Biochemist: The target is a winged helix-turn-helix transcriptional regulator from an unclassified Sphingobium.

Target sequence: MRQVLFGVLSVVSANPGINQANVGRVLGIARPNMVALVTELTGHGWVERHADNVDRRAFALNLTAAGEQALTRALDLIKEHEEHMLRGLNASDRRTLIKLLARIETRADGT

Starting nanobody, numbered sequentially: EVQLVESGGGLVQAGGSLRLSCAASGRTSKNSKVGWFRQAPGKERTFVARIIWNGGSVYYADSVKGRFTISRDNAKNTVYLQMNSLKPEDTAIYYCAAFAQIGVAILLRYWGQGTQVTVSS

All structures and binding effects here are computed from models of the complex, not measured.

Trial 1 is R27Y+K33R, in the binder's CDR1. Arg27 has no steady contact, while Lys33 hydrogen-bonds to target Ser13 and forms a salt bridge with target Glu68. Is this a worse binder than the template, our best design so far?

Structural biologist: Yes, it is predicted to bind far worse. No reliable pose emerges, so the starting design stays. Arginine keeps the charge, but its broader tip may fit poorly between those two partners.

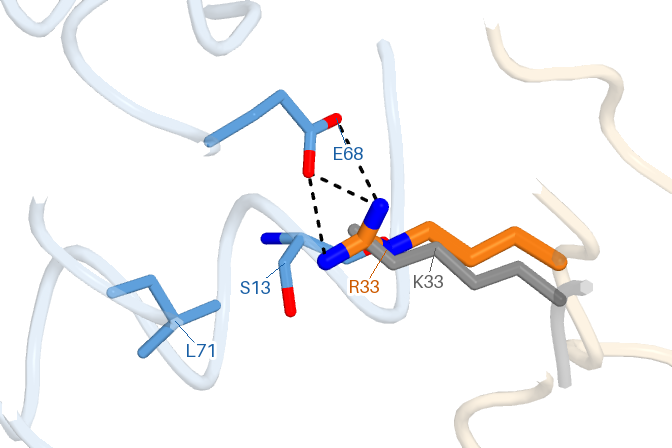
K33R beside target Ser13 and Glu68, with the old side chain gray, the new one orange and target residues blue. Only one of the repeated predictions is pictured each time, with dashes for its possible hydrogen bonds; a bond that most other predictions lack is treated as absent in the text.

Biochemist: Trial 2 is R27H+L108V. Binder Arg27 lacks a steady partner, and Leu108 in CDR3 grazes target Ile98. How would you characterise the effect?

Structural biologist: Very unfavourable: predicted binding suffers, and the binder's placement is uncertain. Such sparse original contacts don't explain the loss.

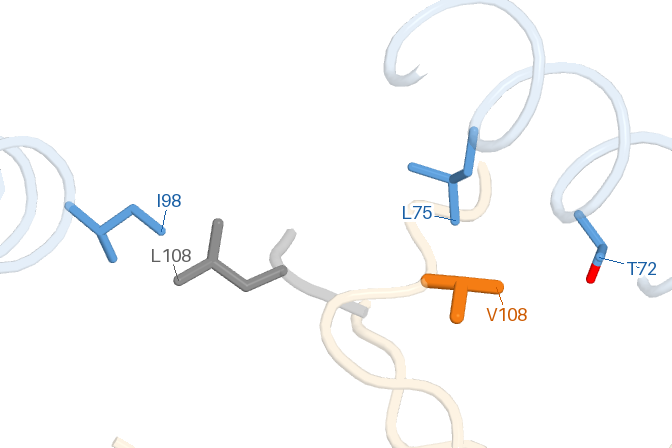
L108V overlaid on the template's pose, near target Leu75 and Ile98.

Biochemist: Trial 3 is I52N+R109K. Ile52 in CDR2 rests on target Pro16, while Arg109 in CDR3 lies against target Leu75 and pairs with target Asp76. Does complementarity improve?

Structural biologist: No, modelled binding worsens greatly, leaving no dependable pose. Polar asparagine may suit the proline ring poorly, though the lysine could also contribute.

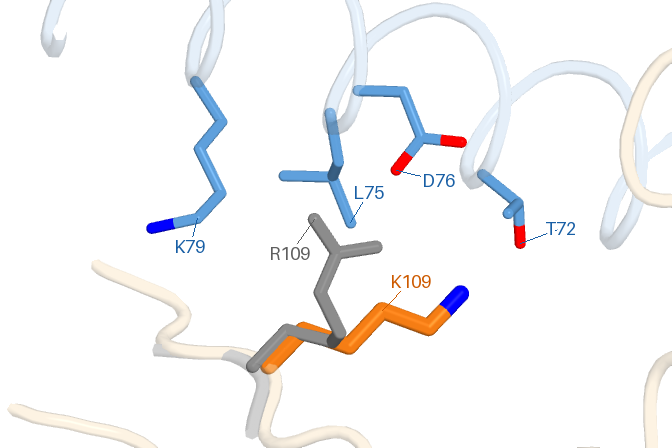
R109K with target Leu75 and Asp76.

Biochemist: Trial 4 is F99W+L108A, both in CDR3. Phe99 sits against target Leu75, and Leu108 brushes target Ile98. Would binding differ?

Structural biologist: Yes, it is expected to be much weaker. The new contacts are unresolved, but tryptophan may be too bulky against the target helix.

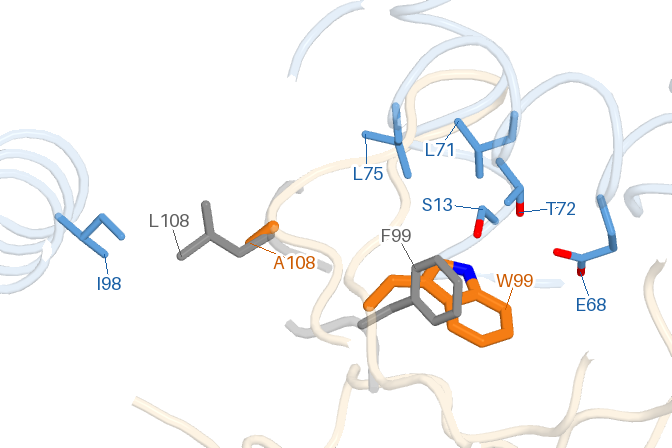
F99W+L108A overlaid on the template's pose, near target Thr72, Leu75 and Ile98.

Biochemist: Trial 5 is K33Y+I102L. Binder Lys33 links target Ser13 and Glu68, and Ile102 in CDR3 touches target Ala102. How does this compare with the template?

Structural biologist: It binds far worse in the prediction, without a settled pose. Tyrosine cannot form the salt bridge, which is one plausible cause.

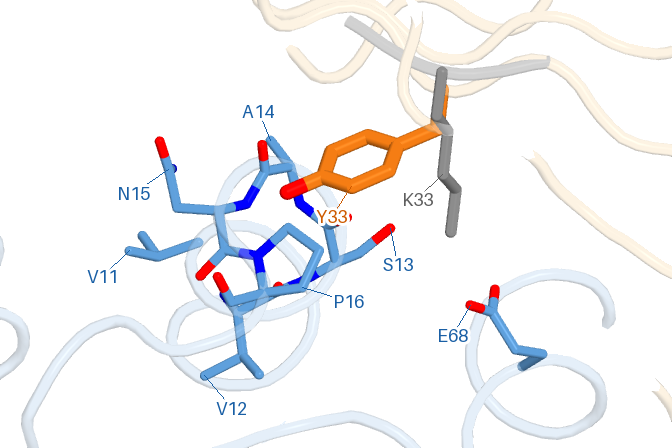
K33Y overlaid on the template's pose, near target Ser13, Pro16 and Glu68.

Biochemist: Trial 6, K33Q+L107I, changes that same lysine and CDR3's Leu107, which meets target Ser10. Does it retain, exceed or fall short of the template's binding?

Structural biologist: It is predicted to fall far short. No trustworthy pose results. Glutamine can hydrogen-bond but is neutral, so target Glu68 may lose a charged partner.

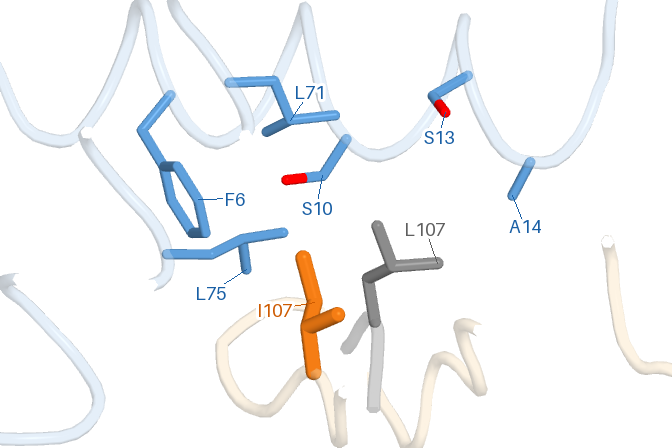
L107I with target Phe6, Ser10 and Leu75.

Biochemist: Trial 7 is F99H+I106T. In CDR3, Phe99 contacts target Leu75 and Ile106 contacts target Glu105. Is this a worse binder?

Structural biologist: Yes, predicted binding is worse, and the geometry is uncertain. Both replacements are smaller and more polar, which may weaken nonpolar packing.

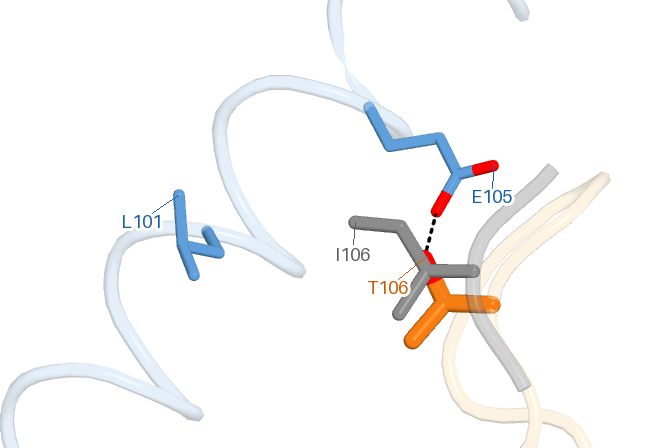
I106T with target Leu101 and Glu105.

Biochemist: Trial 8 is Q101D+Y110L, also in CDR3. Gln101 rests on target Ala14, and Tyr110 has no consistent contact. What is the effect?

Structural biologist: Strongly unfavourable in the model, with no clear pose. Aspartate may be costly to shield from water beside alanine, or the tyrosine may support the loop.

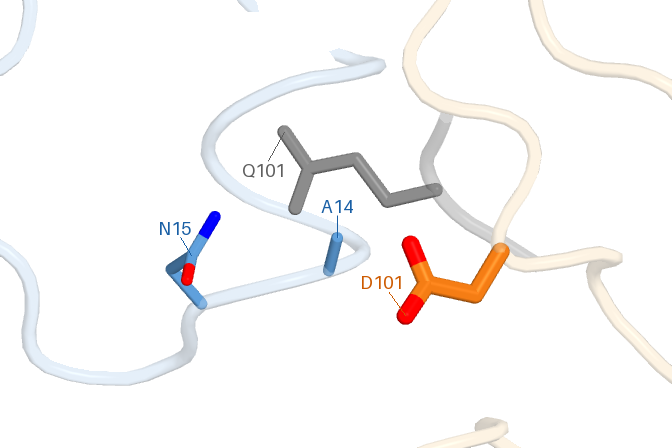
Q101D overlaid on the template's pose, near target Ala14 and Asn15.

Biochemist: Trial 9 is R50L+Y59R, in CDR2. Arg50 forms a salt bridge with target Glu68, and Tyr59 lies on target Thr64. Is the fit better?

Structural biologist: No, computed binding worsens sharply, and the binder cannot be placed reliably. Leucine cannot pair with glutamate and arginine lacks tyrosine's ring, so either mutation could be responsible.

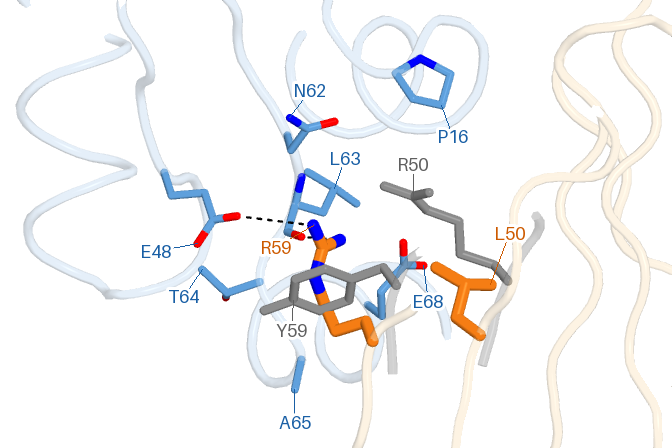
R50L+Y59R with target Thr64 and Glu68.

Biochemist: Trial 10 is F99R+Y110H. Binder Phe99 leans on target Leu75, while binder Tyr110 has no regular partner. Would it bind differently?

Structural biologist: Yes, far more weakly by prediction. There is no firm pose to inspect, but a charge probably suits that leucine surface poorly.

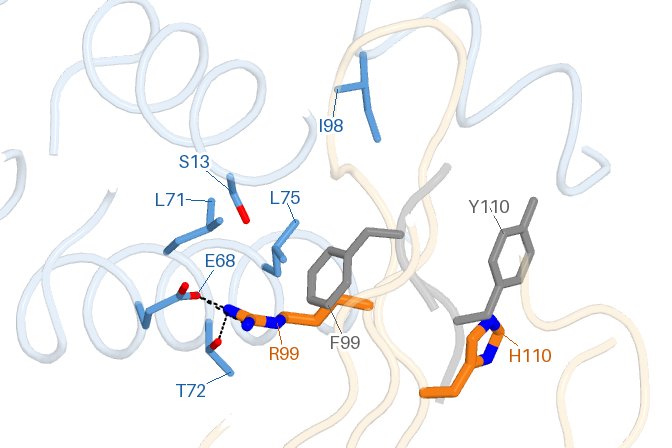
F99R+Y110H with target Leu71, Thr72 and Leu75.

Biochemist: Trial 11 is K33N+I102K. Binder Lys33 reaches target Ser13 and Glu68, and binder Ile102 meets target Ala102. How does it compare?

Structural biologist: Modelled binding is far worse, with contacts undetermined. Asparagine is short and neutral, and a lysine added elsewhere probably cannot replace the lost bridge.

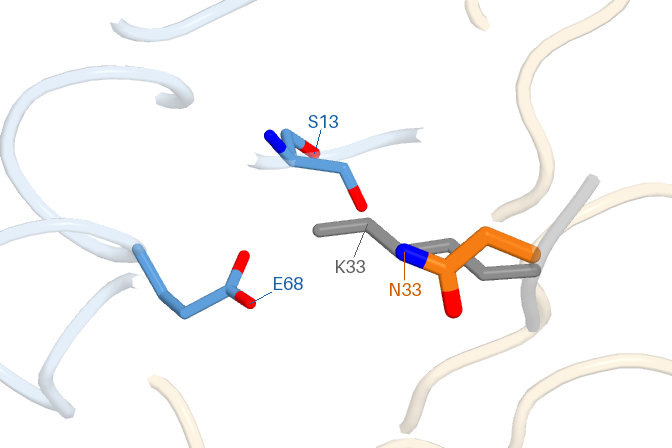
K33N overlaid on the template's pose, near target Ser13 and Glu68.

Biochemist: Trial 12 is S32H+G103L. Ser32 in CDR1 touches target Ala14, and Gly103 in CDR3 skims target Glu105. Does it match the template?

Structural biologist: It falls well short in predicted binding and finds no convincing pose. Both mutations add bulk, which might crowd the interface or distort the loops.

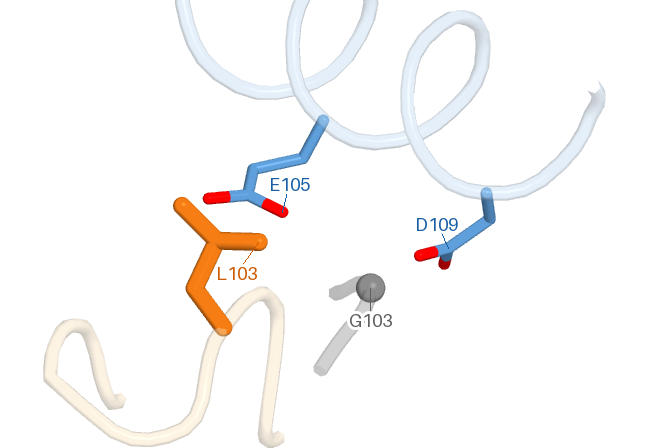
G103L overlaid on the template's pose, near target Glu105 and Asp109.

Biochemist: Trial 13 is Q101K+L108G, still on the starting design. Binder Gln101 contacts target Ala14, and binder Leu108 just reaches target Ile98. Is this a worse binder?

Structural biologist: No, it is predicted to bind better, and it becomes the template. Binder Lys101 keeps the Ala14 contact, Gly108 grazes target Leu75, and the pose shifts. Binder Val104 gains a backbone hydrogen bond to target Asn15, while binder Ala105 settles against target Ser10 and Val11. Glycine's flexibility may let CDR3 reseat, though neither mutation is tested alone.

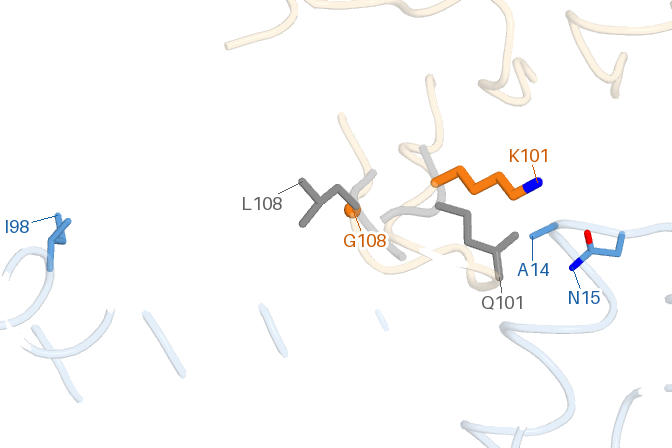
Q101K+L108G with target Ala14, Asn15 and Ile98.

Biochemist: Trial 14 is K33H+R109K. Binder Lys33 still links target Ser13 and Glu68. Binder Arg109 lies against target Leu75 and Asp76, forming a salt bridge with the latter. What is the effect?

Structural biologist: Highly unfavourable: expected binding suffers, and the pose becomes unreliable. Histidine is shorter than lysine and mostly neutral, so it probably serves target Glu68 poorly.

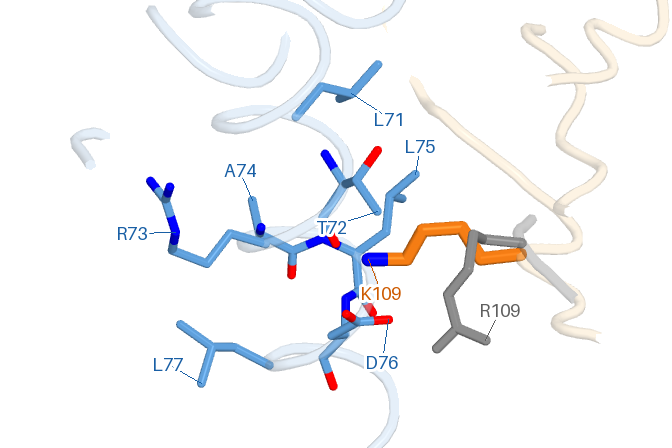
R109K overlaid on the template's pose, near target Thr72, Leu75 and Asp76.

Biochemist: Trial 15 is K30S+K33H. This changes the same bridging lysine and CDR1's Lys30, which has no lasting contact. Does complementarity improve?

Structural biologist: No, predicted binding worsens greatly. Binder Ser30 likewise lacks a partner, and His33 only brushes target Ser13 and Ala14. Binder Arg50 picks up a hydrogen bond to target Ser13, apparently too little to replace Lys33's interactions.

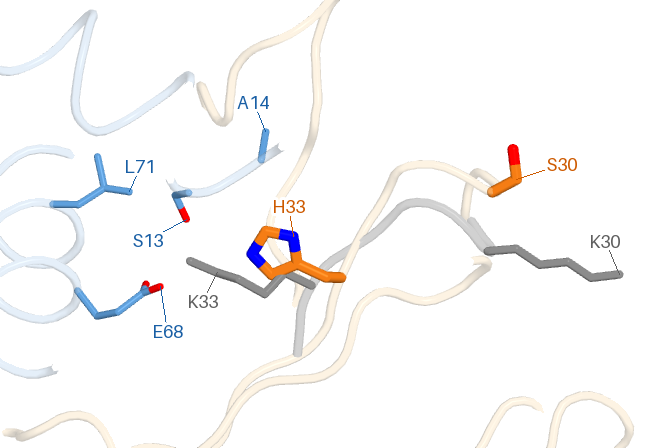
K30S+K33H with target Ser13, Ala14 and Glu68.

Biochemist: Trial 16 is K33N+V104M. Alongside Lys33, it changes binder Val104, which touches target Val26 and hydrogen-bonds through its backbone to target Asn15. Would binding differ?

Structural biologist: Yes, it is modelled as weaker. Binder Met104 keeps both contacts and also rests on Asn15, but binder Asn33 hardly reaches target Ser13 and makes no salt bridge. Binder Arg50 and Arg109 gain contacts with target Glu68 and Thr72 respectively, while packing against target Phe6, Val11 and Thr64 is lost. The missing lysine is again the likeliest cause.

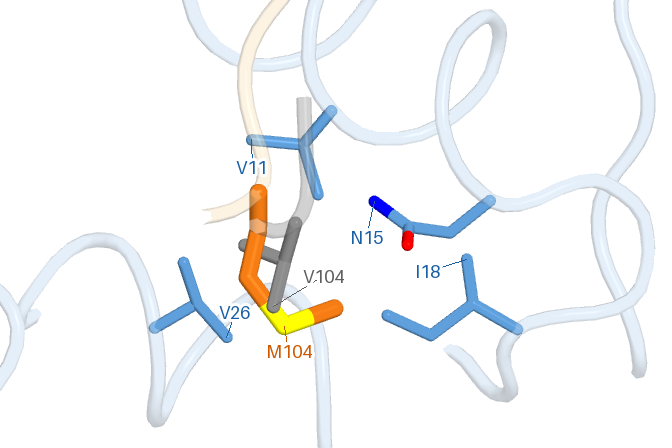
V104M with target Asn15 and Val26.

Biochemist: Trial 17 is L107V+R109L. Binder Leu107 now sits against target Phe6, and binder Arg109 contacts target Leu75 and pairs with Asp76. Does it retain, exceed or fall short of the template's binding?

Structural biologist: It exceeds it in the prediction, and both mutations are carried forward. Binder Val107 only skims target Leu75, while binder Leu109 nestles against target Thr72 and Leu75. Nonpolar packing on this helix may outweigh the salt bridge, though the smaller valine could also help.

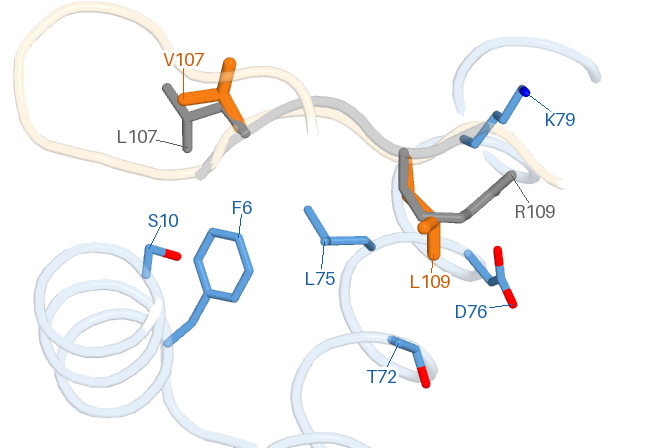
L107V+R109L with target Phe6, Thr72, Leu75 and Asp76.

Biochemist: Trial 18 is V104I+V107L. Binder Val104 engages target Asn15 and Val26, and binder Val107 lightly touches target Leu75. How does it compare with the template?

Structural biologist: It is predicted to bind worse, so the template stays. Binder Ile104 keeps valine's contacts, and Leu107 regains target Phe6. The contacts don't explain the loss, though extra bulk may strain the loop.

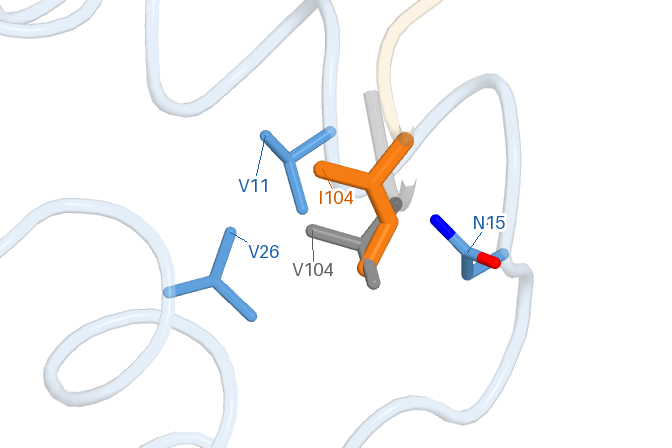
V104I with target Val11, Asn15 and Val26.

Biochemist: Which design is best overall?

Structural biologist: The one carrying Q101K+L107V+L108G+R109L. It is predicted to bind far better than the start, with moderate confidence in its interface.

Its sequence: EVQLVESGGGLVQAGGSLRLSCAASGRTSKNSKVGWFRQAPGKERTFVARIIWNGGSVYYADSVKGRFTISRDNAKNTVYLQMNSLKPEDTAIYYCAAFAKIGVAIVGLYWGQGTQVTVSS

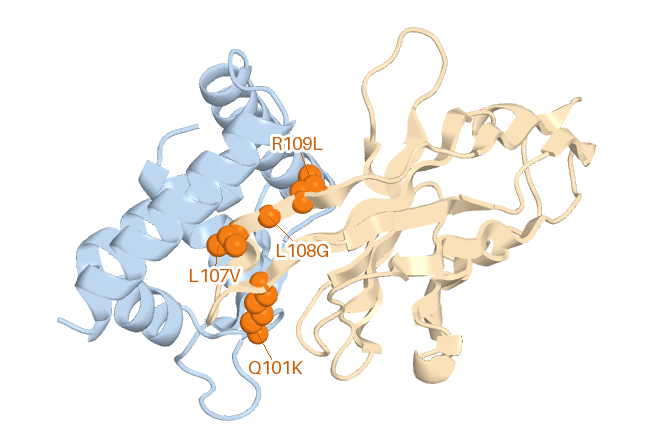
The final complex, with the target pale blue, the binder pale orange and mutated side chains as orange spheres.

Biochemist: What does this target want from a binder?

Structural biologist: The predictions favour positive charges at target Glu68, supplied by binder Lys33 and Arg50, with the lysine also bonding to target Ser13. Every variant replacing Lys33 fares worse, although each carries a second mutation.

Along the target helix from Ala65 to Asp76, they favour aromatic and nonpolar side chains: binder Phe99 and Leu109, with framework Phe37, Phe47 and Trp111. Framework Glu44 pairs with target Arg73, but no framework position is tested. Nearby, binder Ile52 and Tyr59 cover target Pro16 and Thr64.

In CDR3, they favour Lys101 against target Ala14 and compact residues at Val104, Val107 and Gly108, with the backbone at binder positions 104 and 106 bonding to target Asn15 and Ser10. As far as paired mutations can show, the changes to avoid are removing Glu68's charged partners, putting polar or larger residues at binder position 99, and adding bulk at binder positions 103, 104 and 107.